# Side-chain chemistry at a minibinder interface with a DUF7079 protein

A surface that mixes nonpolar side chains, charged groups and exposed backbone poses a chemical problem: a binder must cover the greasy parts without stranding the polar ones away from water. The site considered here, on a DUF7079 domain-containing protein from Chryseobacterium, is such a surface, and the binder is a helical minibinder of 75 residues.

The target sequence, which may be one domain of the protein, is: MIKPINIKERKPVWIALSDFYPDTELQDSDFRYIAKTIIESPYPFEEVKTINMYEVFPVLQPNLLQPAGEWAGFNEEWLIEAITDHLRKGNRLHRILISISYKKYSWMQEDYWIQLENIFNEILNK

The starting design is: GREERIAYLKRRIKWVKKLAEHGEAFLQKAKRMRAKSGGALGADLDFVISLLEADQAHTERVLEILKEMLREAEQ

Co-folded model of the target and the binder:
């Protein structure tokens, strides 16, 4: 039985994770905001990594390859609708292809995940 | 403004160049694995390689479009 996703609980996490995708370098305050969002969520840190890989990455990574005009972030309403639509349309082959694509591009976020985890643990150990 | 657009395009070009370089390296790694594989695994790798090649071609096209947009913005 597939558990339904609680959109209200997911939404802040999706929005926070979207910060990994603009080409702007993240600062300490950005990581602190994301870490606090994860701490306040019902999800363990490792589950948030899975949420990023299968829910946020497939929606936002292709948008980084659009030769559009200036861009500073994602509209929240669009983001929620796009992720929700993606999850409705997914299948087993799609998830396999996502994981291969994520492995190809994971280097982009590796340093971000290291910094985020350090700050996450710092906040929890205070 | 014009200066902000030029700076944006230069950042985008830098990022897409990195994507293309890493994508080519990943594709070559897949091809080396294919050369050592046969049977069902080889057929699966052929399918994955074809998708990676299409993705690499798309990345290269985006890079060329961004370079043209930059040249236009600098006129």
């Amino acid at each position: 039985m597939i558990k339904p996703i609680n959109i209200k609980e997911r939404k802040p996490v999706w929005i926070a994770l979207s910060d990994f995708y603009p080409d702007t370098e993240l600062q300490d305050s950005d990581f602190r905001y994301i870490a606090k969002t994860i701490i306040e969520s019902p999800y363990p840190f490792e589950e948030v990594k899975t949420i990023n890989m299968y829910e946020v990455f497939p929606v936002l990574q292709p948008n980084l390859l659009q030769p559009a005009g200036e861009w500073a972030g994602f509209n929240e309403e669009w983001l929620i609708e796009a992720i929700t639509d993606h999850l409705r349309k997914g299948n087993r082959l799609h998830r396999i292809l996502i994981s291969i694509s994520y492995k190809k591009y994971s280097w982009m976020q590796e340093d971000y995940w290291i910094q985020l985890e350090n700050i996450f643990n710092e906040i929890l150990n205070k | 403004g014009r200066e902000e657009r030029i700076a944006y395009l230069k950042r985008r070009i830098k990022w897409v160049k990195k994507l293309a370089e890493h994508g080519e390296a990943f594709l070559q790694k897949a091809k080396r694995m294919r050369a050592k594989s046969g049977g069902a695994l080889g057929a699966d790798l052929d399918f994955v390689i074809s998708l990676l090649e299409a993705d690499q071609a798309h990345t290269e096209r985006v890079l060329e479009i961004l370079k043209e947009m930059l040249r236009e913005a600098e006129q």

Every structure and every effect on binding described here comes from computation, with no experiment behind it. Each mutant is compared with the baseline, meaning the best design up to that point.

## The starting interface

The target's helices present L64, L65, L97, I100, K103, K104, Y105, W107 and M108, while its loops present D23, T24 and several residues from Q66 to W71.

On binder helix 1, Y8, R12 and W15 form hydrogen bonds to the target's backbone, and R11 pairs with target D23. Further along, K18, L19, H22 and F26 lie against the target's helices. Binder helix 2 runs from V48 and L51, beside target I100 and L97, to I65, L66 and M69, around target P67. Between these groups, binder D55 forms a salt bridge with target K104 and a hydrogen bond with target Y105.

## The target's helical face and the P67 loop

With F26→W, on helix 1, computed binding goes down. The phenylalanine rests against target K103 and K104, whose long hydrocarbon stems can serve as a nonpolar surface. The tryptophan mutant has no reliably modelled binding position, so its contacts are unknown. The larger indole may fit this spot poorly, and F26 stays.

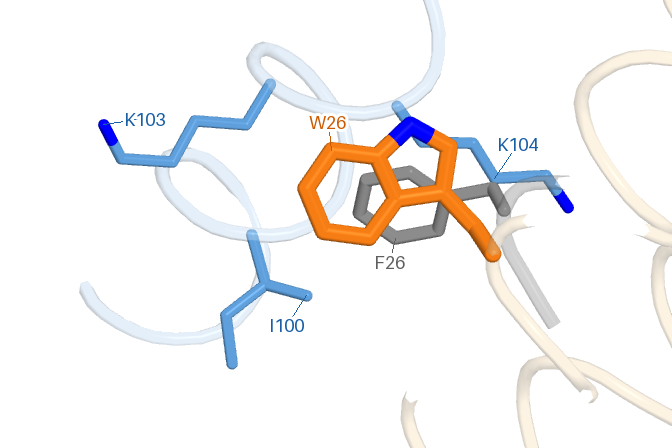
F26→W is shown near target I100, K103 and K104, with the old side chain in gray, the new one in orange and the target's residues in blue. Only one of the repeated predictions is pictured each time, with dashes for its possible hydrogen bonds; the text goes by what most predictions agree on, which may be fewer bonds.

The predicted effect of R12→D, also on helix 1, is negative. Arginine reaches the backbone of target L64 and Q66, and its guanidinium group is well suited to donating hydrogen bonds to carbonyl oxygens. The mutant cannot be placed with confidence. Aspartate is short, cannot donate those bonds and would bring a negative charge near target D23, any of which could contribute. The edit is dropped.

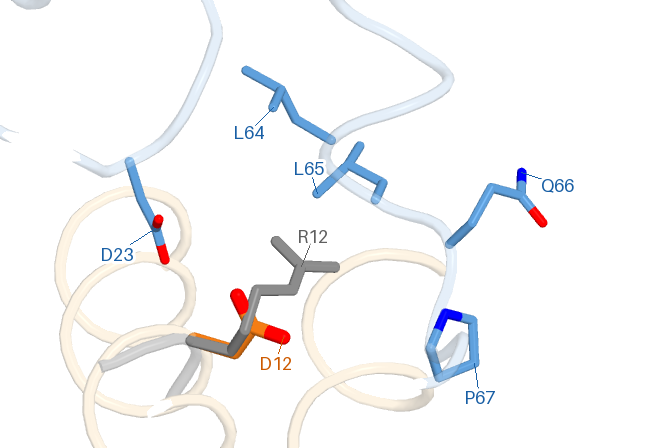
R12→D is laid onto the earlier design's pose, beside target D23, L64, L65, Q66 and P67.

A30→Y is predicted to be helpful. Alanine at this helix 1 position has no consistent contact with the target, and tyrosine only grazes target I100. New packing appears elsewhere, however, between binder F26 and target I100 and between binder F47 and target L97. The benefit may therefore be indirect, with the large ring settling other side chains against the nonpolar patch. This mutant becomes the baseline.

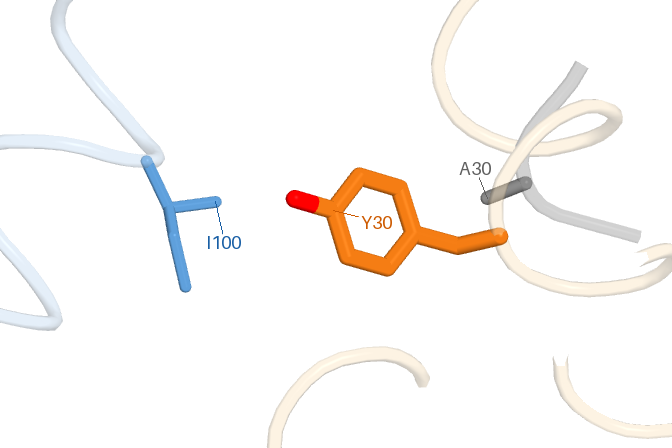
A30→Y is shown with target I100.

Computed binding holds about level with L51→M, on helix 2. Both side chains lie against target L97, which suggests that a branched and an unbranched nonpolar residue of similar size serve this contact about equally. The baseline keeps L51.

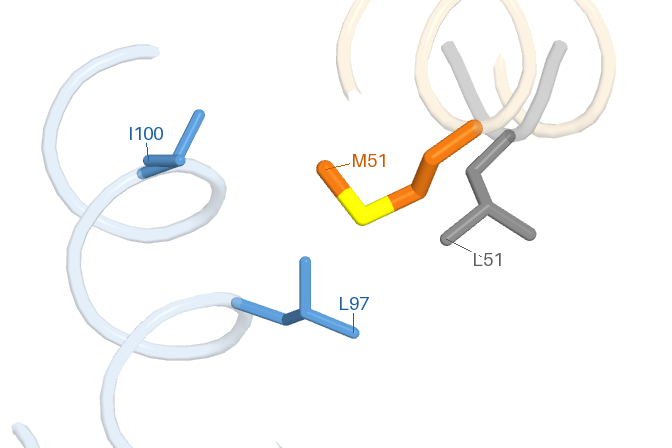
L51→M is shown beside target L97 and I100.

R12→L sends computed binding far down. Leucine has no side-chain donor to replace arginine's hydrogen bonds to the backbone of target L64 and Q66, and the mutant's placement is uncertain. Because leucine is neutral, charge repulsion cannot be the whole explanation at this position. Loss of arginine's reach and polar end would fit both the leucine and aspartate results. R12 remains.

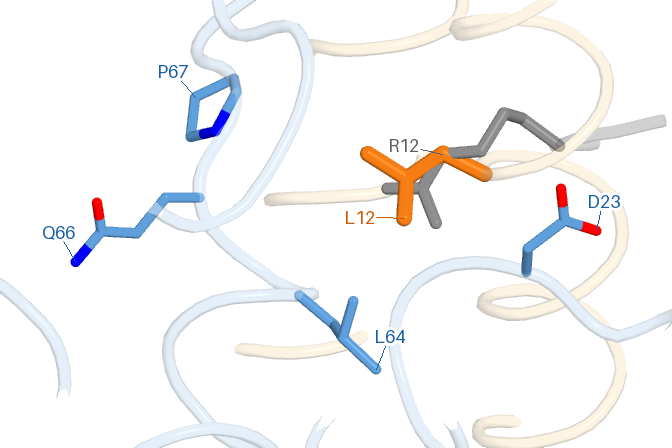
R12→L is shown with target D23, L64, Q66 and P67.

On helix 2, I65→N is predicted to be harmful. The isoleucine belongs to the nonpolar cluster covering target P67, whereas the asparagine mutant yields no dependable model of the complex. A proline ring offers an amide no hydrogen-bonding partner, so lost hydrophobic packing is a plausible cause. The edit is not carried forward.

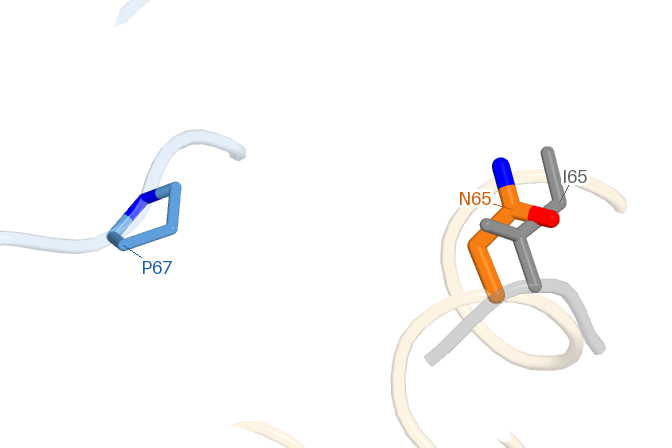
I65→N is shown next to target P67.

## Helix 1 along target D23, W107 and M108

For W15→L, the predicted effect is positive. In the current baseline, the tryptophan packs against target M108 but no longer shows its starting contacts with target D23. Leucine keeps the M108 contact with a smaller side chain. It may fit the space more easily, although the contacts alone do not explain the gain. L15 joins Y30 in the baseline.

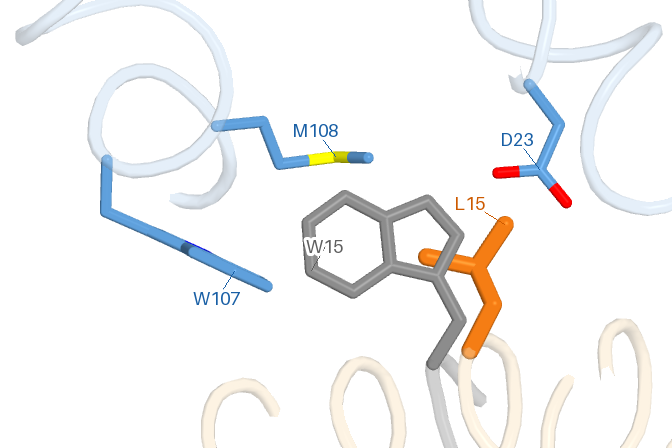
W15→L is shown among target D23, W107 and M108.

H22→K is predicted to be harmless, with no clear benefit either. Lysine lies against target W107 as histidine does, although binder L19 loses its contact with target L65. A flexible chain ending in a positive charge is a reasonable partner for an indole ring, which may explain the tolerance. The baseline retains H22.

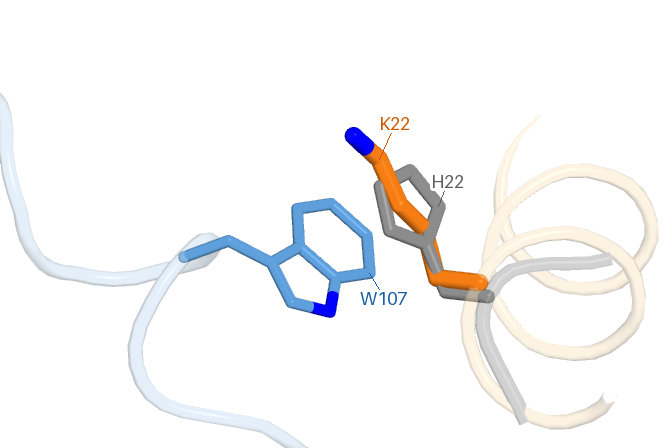
H22→K is shown beside target W107.

R12→L, now made on the baseline carrying L15, has a strongly negative predicted effect. Here the leucine is modelled just brushing target D23, and the hydrogen bonds to the backbone of target L64 and Q66 are gone. Binder L19 also parts from target L65. This supports the inference that arginine acts as a polar anchor that a nonpolar side chain cannot replace, and R12 is kept.

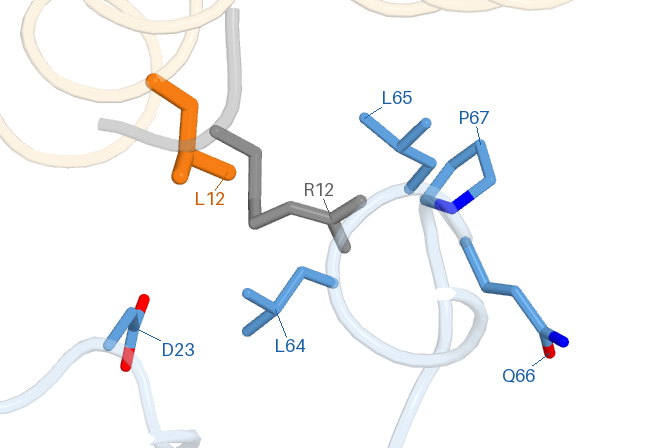
R12→L is shown near target D23, L64, L65, Q66 and P67.

Computed binding goes down sharply with H22→V. Valine still meets target W107, but packing is lost between binder L19 and target L65 and between binder F26 and target I100. Valine branches at its β-carbon, which puts bulk close to the backbone and is relatively unfavorable in a helix. It may therefore change how helix 1 sits on the target. The mutant is set aside.

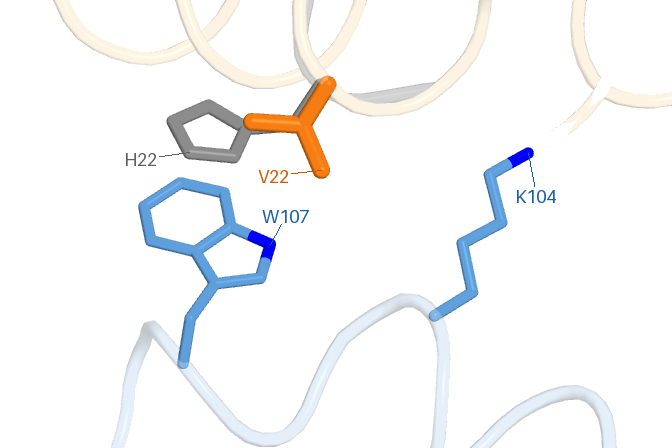
H22→V is shown with target K104 and W107.

H22→I is predicted to be very harmful. Isoleucine preserves the contact with target W107 and adds one with target K104, while binder V62 loses touch with target P67. These changes do not readily account for so large a drop. Since lysine is tolerated and both valine and isoleucine are costly, β-branching or the loss of a polar end may be responsible, and these mutants cannot separate the two. Histidine stays.

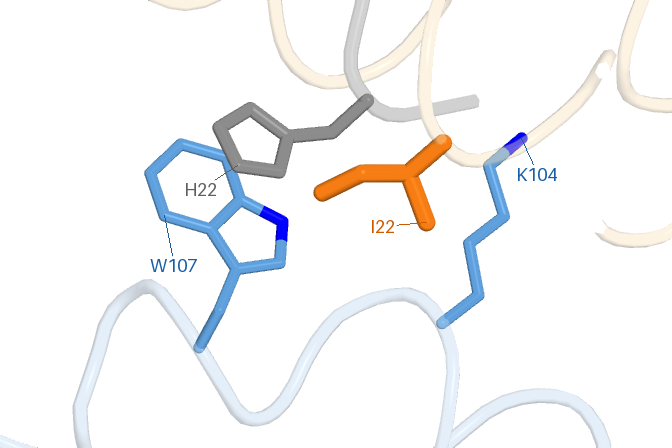
H22→I is shown beside target K104 and W107.

## Nonpolar contacts at target L97 and L65

L51→M, made this time with L15 present, has a roughly neutral predicted effect. Methionine takes over leucine's packing against target L97. The model loses the contact between binder L19 and target L65, as well as the hydrogen bond between binder D55 and target Y105, so a contact can disappear without an evident net cost. The baseline is unchanged.

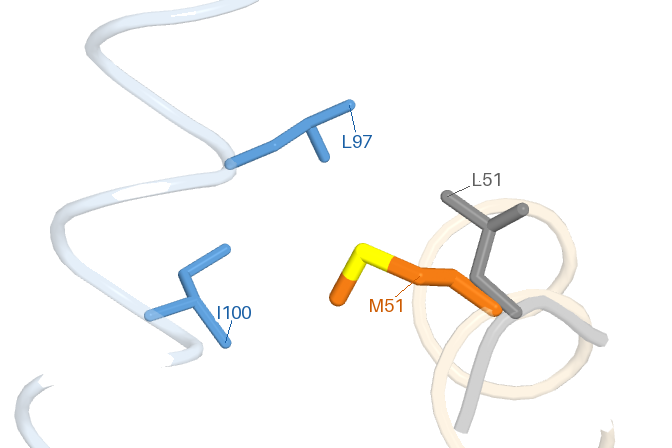
L51→M is shown near target L97 and I100.

With L19→M, computed binding goes up. This helix 1 position sits among target L65, Y105, W107 and M108, and methionine touches the same residues as leucine. Binder V16 also gains a contact with target L65. The longer, more flexible thioether chain may conform better to this nonpolar and aromatic surface, allowing the nearby part of the helix to settle. M19 is carried forward with L15 and Y30.

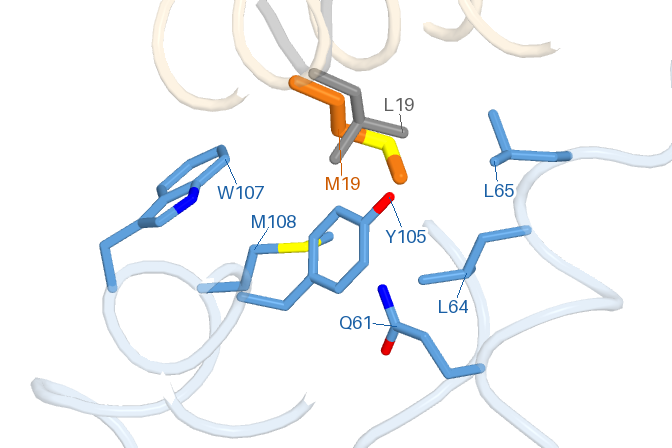
L19→M is shown among target Q61, L64, L65, Y105, W107 and M108.

## The rim of the interface

Q56→W, on helix 2, has a negative predicted effect. Glutamine makes only glancing contact with target K104, and tryptophan finds no lasting partner on the target. Binder L15 gains packing against target W107, and binder L52 against target K104, so the contacts leave the decline unexplained. A large aromatic group with nothing to cover may be a liability here. Q56 is retained.

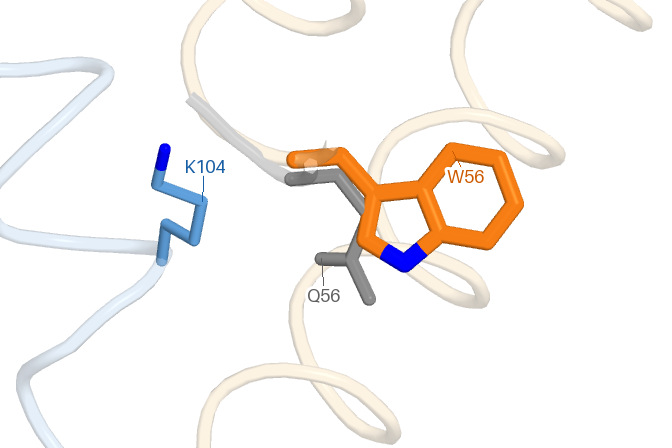
Q56→W is shown with target K104.

E68→Q leaves computed binding about where it is. Neither side chain at this helix 2 position engages the target consistently, which probably explains why removing the charge matters little. A new contact between binder R12 and target W71 brings no clear advantage, and the baseline keeps E68.

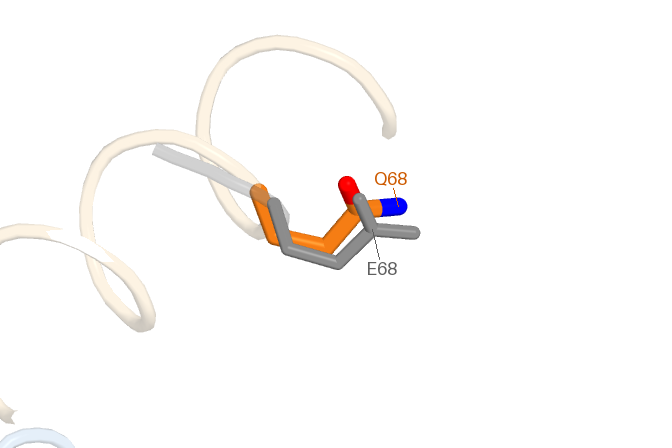
E68→Q is shown with no target residue close enough to be drawn.

On helix 1, R11→K is predicted to be harmless. Although R11 forms a salt bridge in the starting design, in this baseline it only skims target D23 and T24. Lysine keeps the positive charge and a light touch on D23, while binder V62 loses its packing against target P67. So loose an interaction appears not to require arginine's particular geometry. With no clear gain, the edit is not adopted.

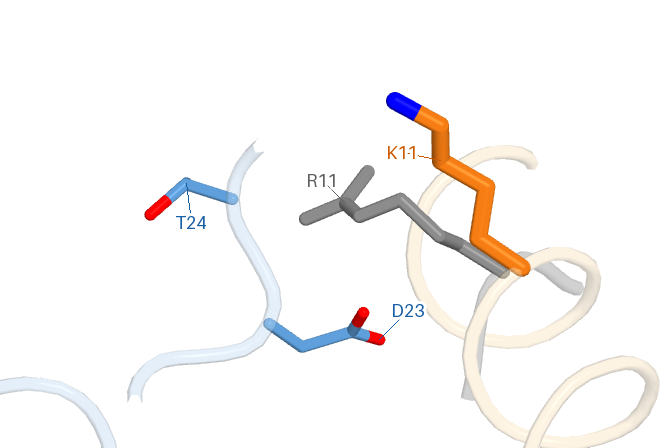
R11→K is shown near target D23 and T24.

The predicted effect of Y8→V, also on helix 1, is about neutral. Tyrosine forms a hydrogen bond to the backbone of target G69 and lies against target E70, whereas valine makes no persistent contact. Meanwhile, binder R11 regains its salt bridge with target D23, and binder R12 gains packing against target W71 while losing its hydrogen bond to target L64. These gains and losses may offset one another. Y8 stays.

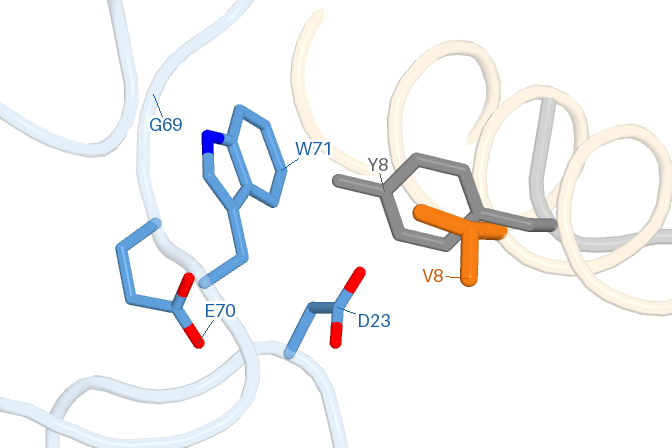
Y8→V is shown with target D23, G69, E70 and W71.

## The whole interface

The best design overall carries W15→L/L19→M/A30→Y, and its sequence is: GREERIAYLKRRIKLVKKMAEHGEAFLQKYKRMRAKSGGALGADLDFVISLLEADQAHTERVLEILKEMLREAEQ

Its computed binding is far above that of the starting design, and its interface is modelled with confidence. All three edits lie on helix 1.

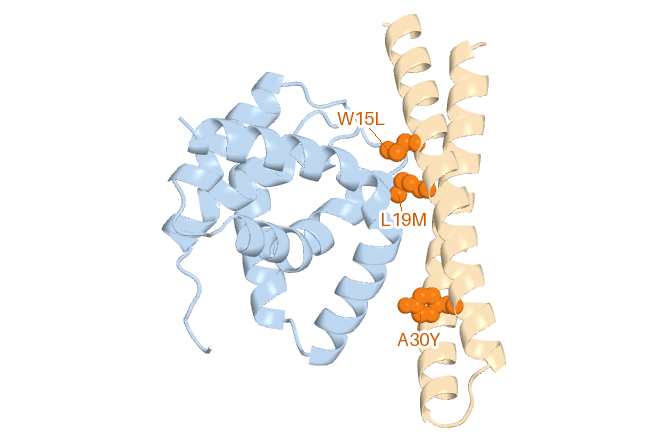
The final complex is shown with the target in pale blue, the binder in pale orange and the side chains that differ from the start as orange spheres.

The predictions favor a binder that combines a polar anchor with well-fitted nonpolar packing. The anchor is arginine at binder position 12, which bonds to the backbone of target L64 and Q66. Nearby, leucine is preferred to tryptophan at position 15, against target M108, and methionine to leucine at position 19, among target L65, Y105, W107 and M108. Histidine or lysine suits binder position 22, against target W107. Phenylalanine at position 26 covers target I100, K103 and K104, apparently supported by tyrosine at position 30.

On helix 2, the favored design places nonpolar F47, V48 and L51 against target L97 and I100, with methionine also acceptable at position 51. Binder V62, I65, L66 and M69 cover target P67, and binder D55 pairs with target K104 and Y105. Of these binder positions, only 51 and 65 are tested directly. At the rim, the predictions tolerate valine at position 8, lysine at 11 and glutamine at 68.

The edits most strongly disfavored by the predictions are leucine in place of binder R12 and valine or isoleucine in place of H22. Aspartate at position 12, asparagine at 65 and tryptophan at 26 or 56 are also predicted to be harmful.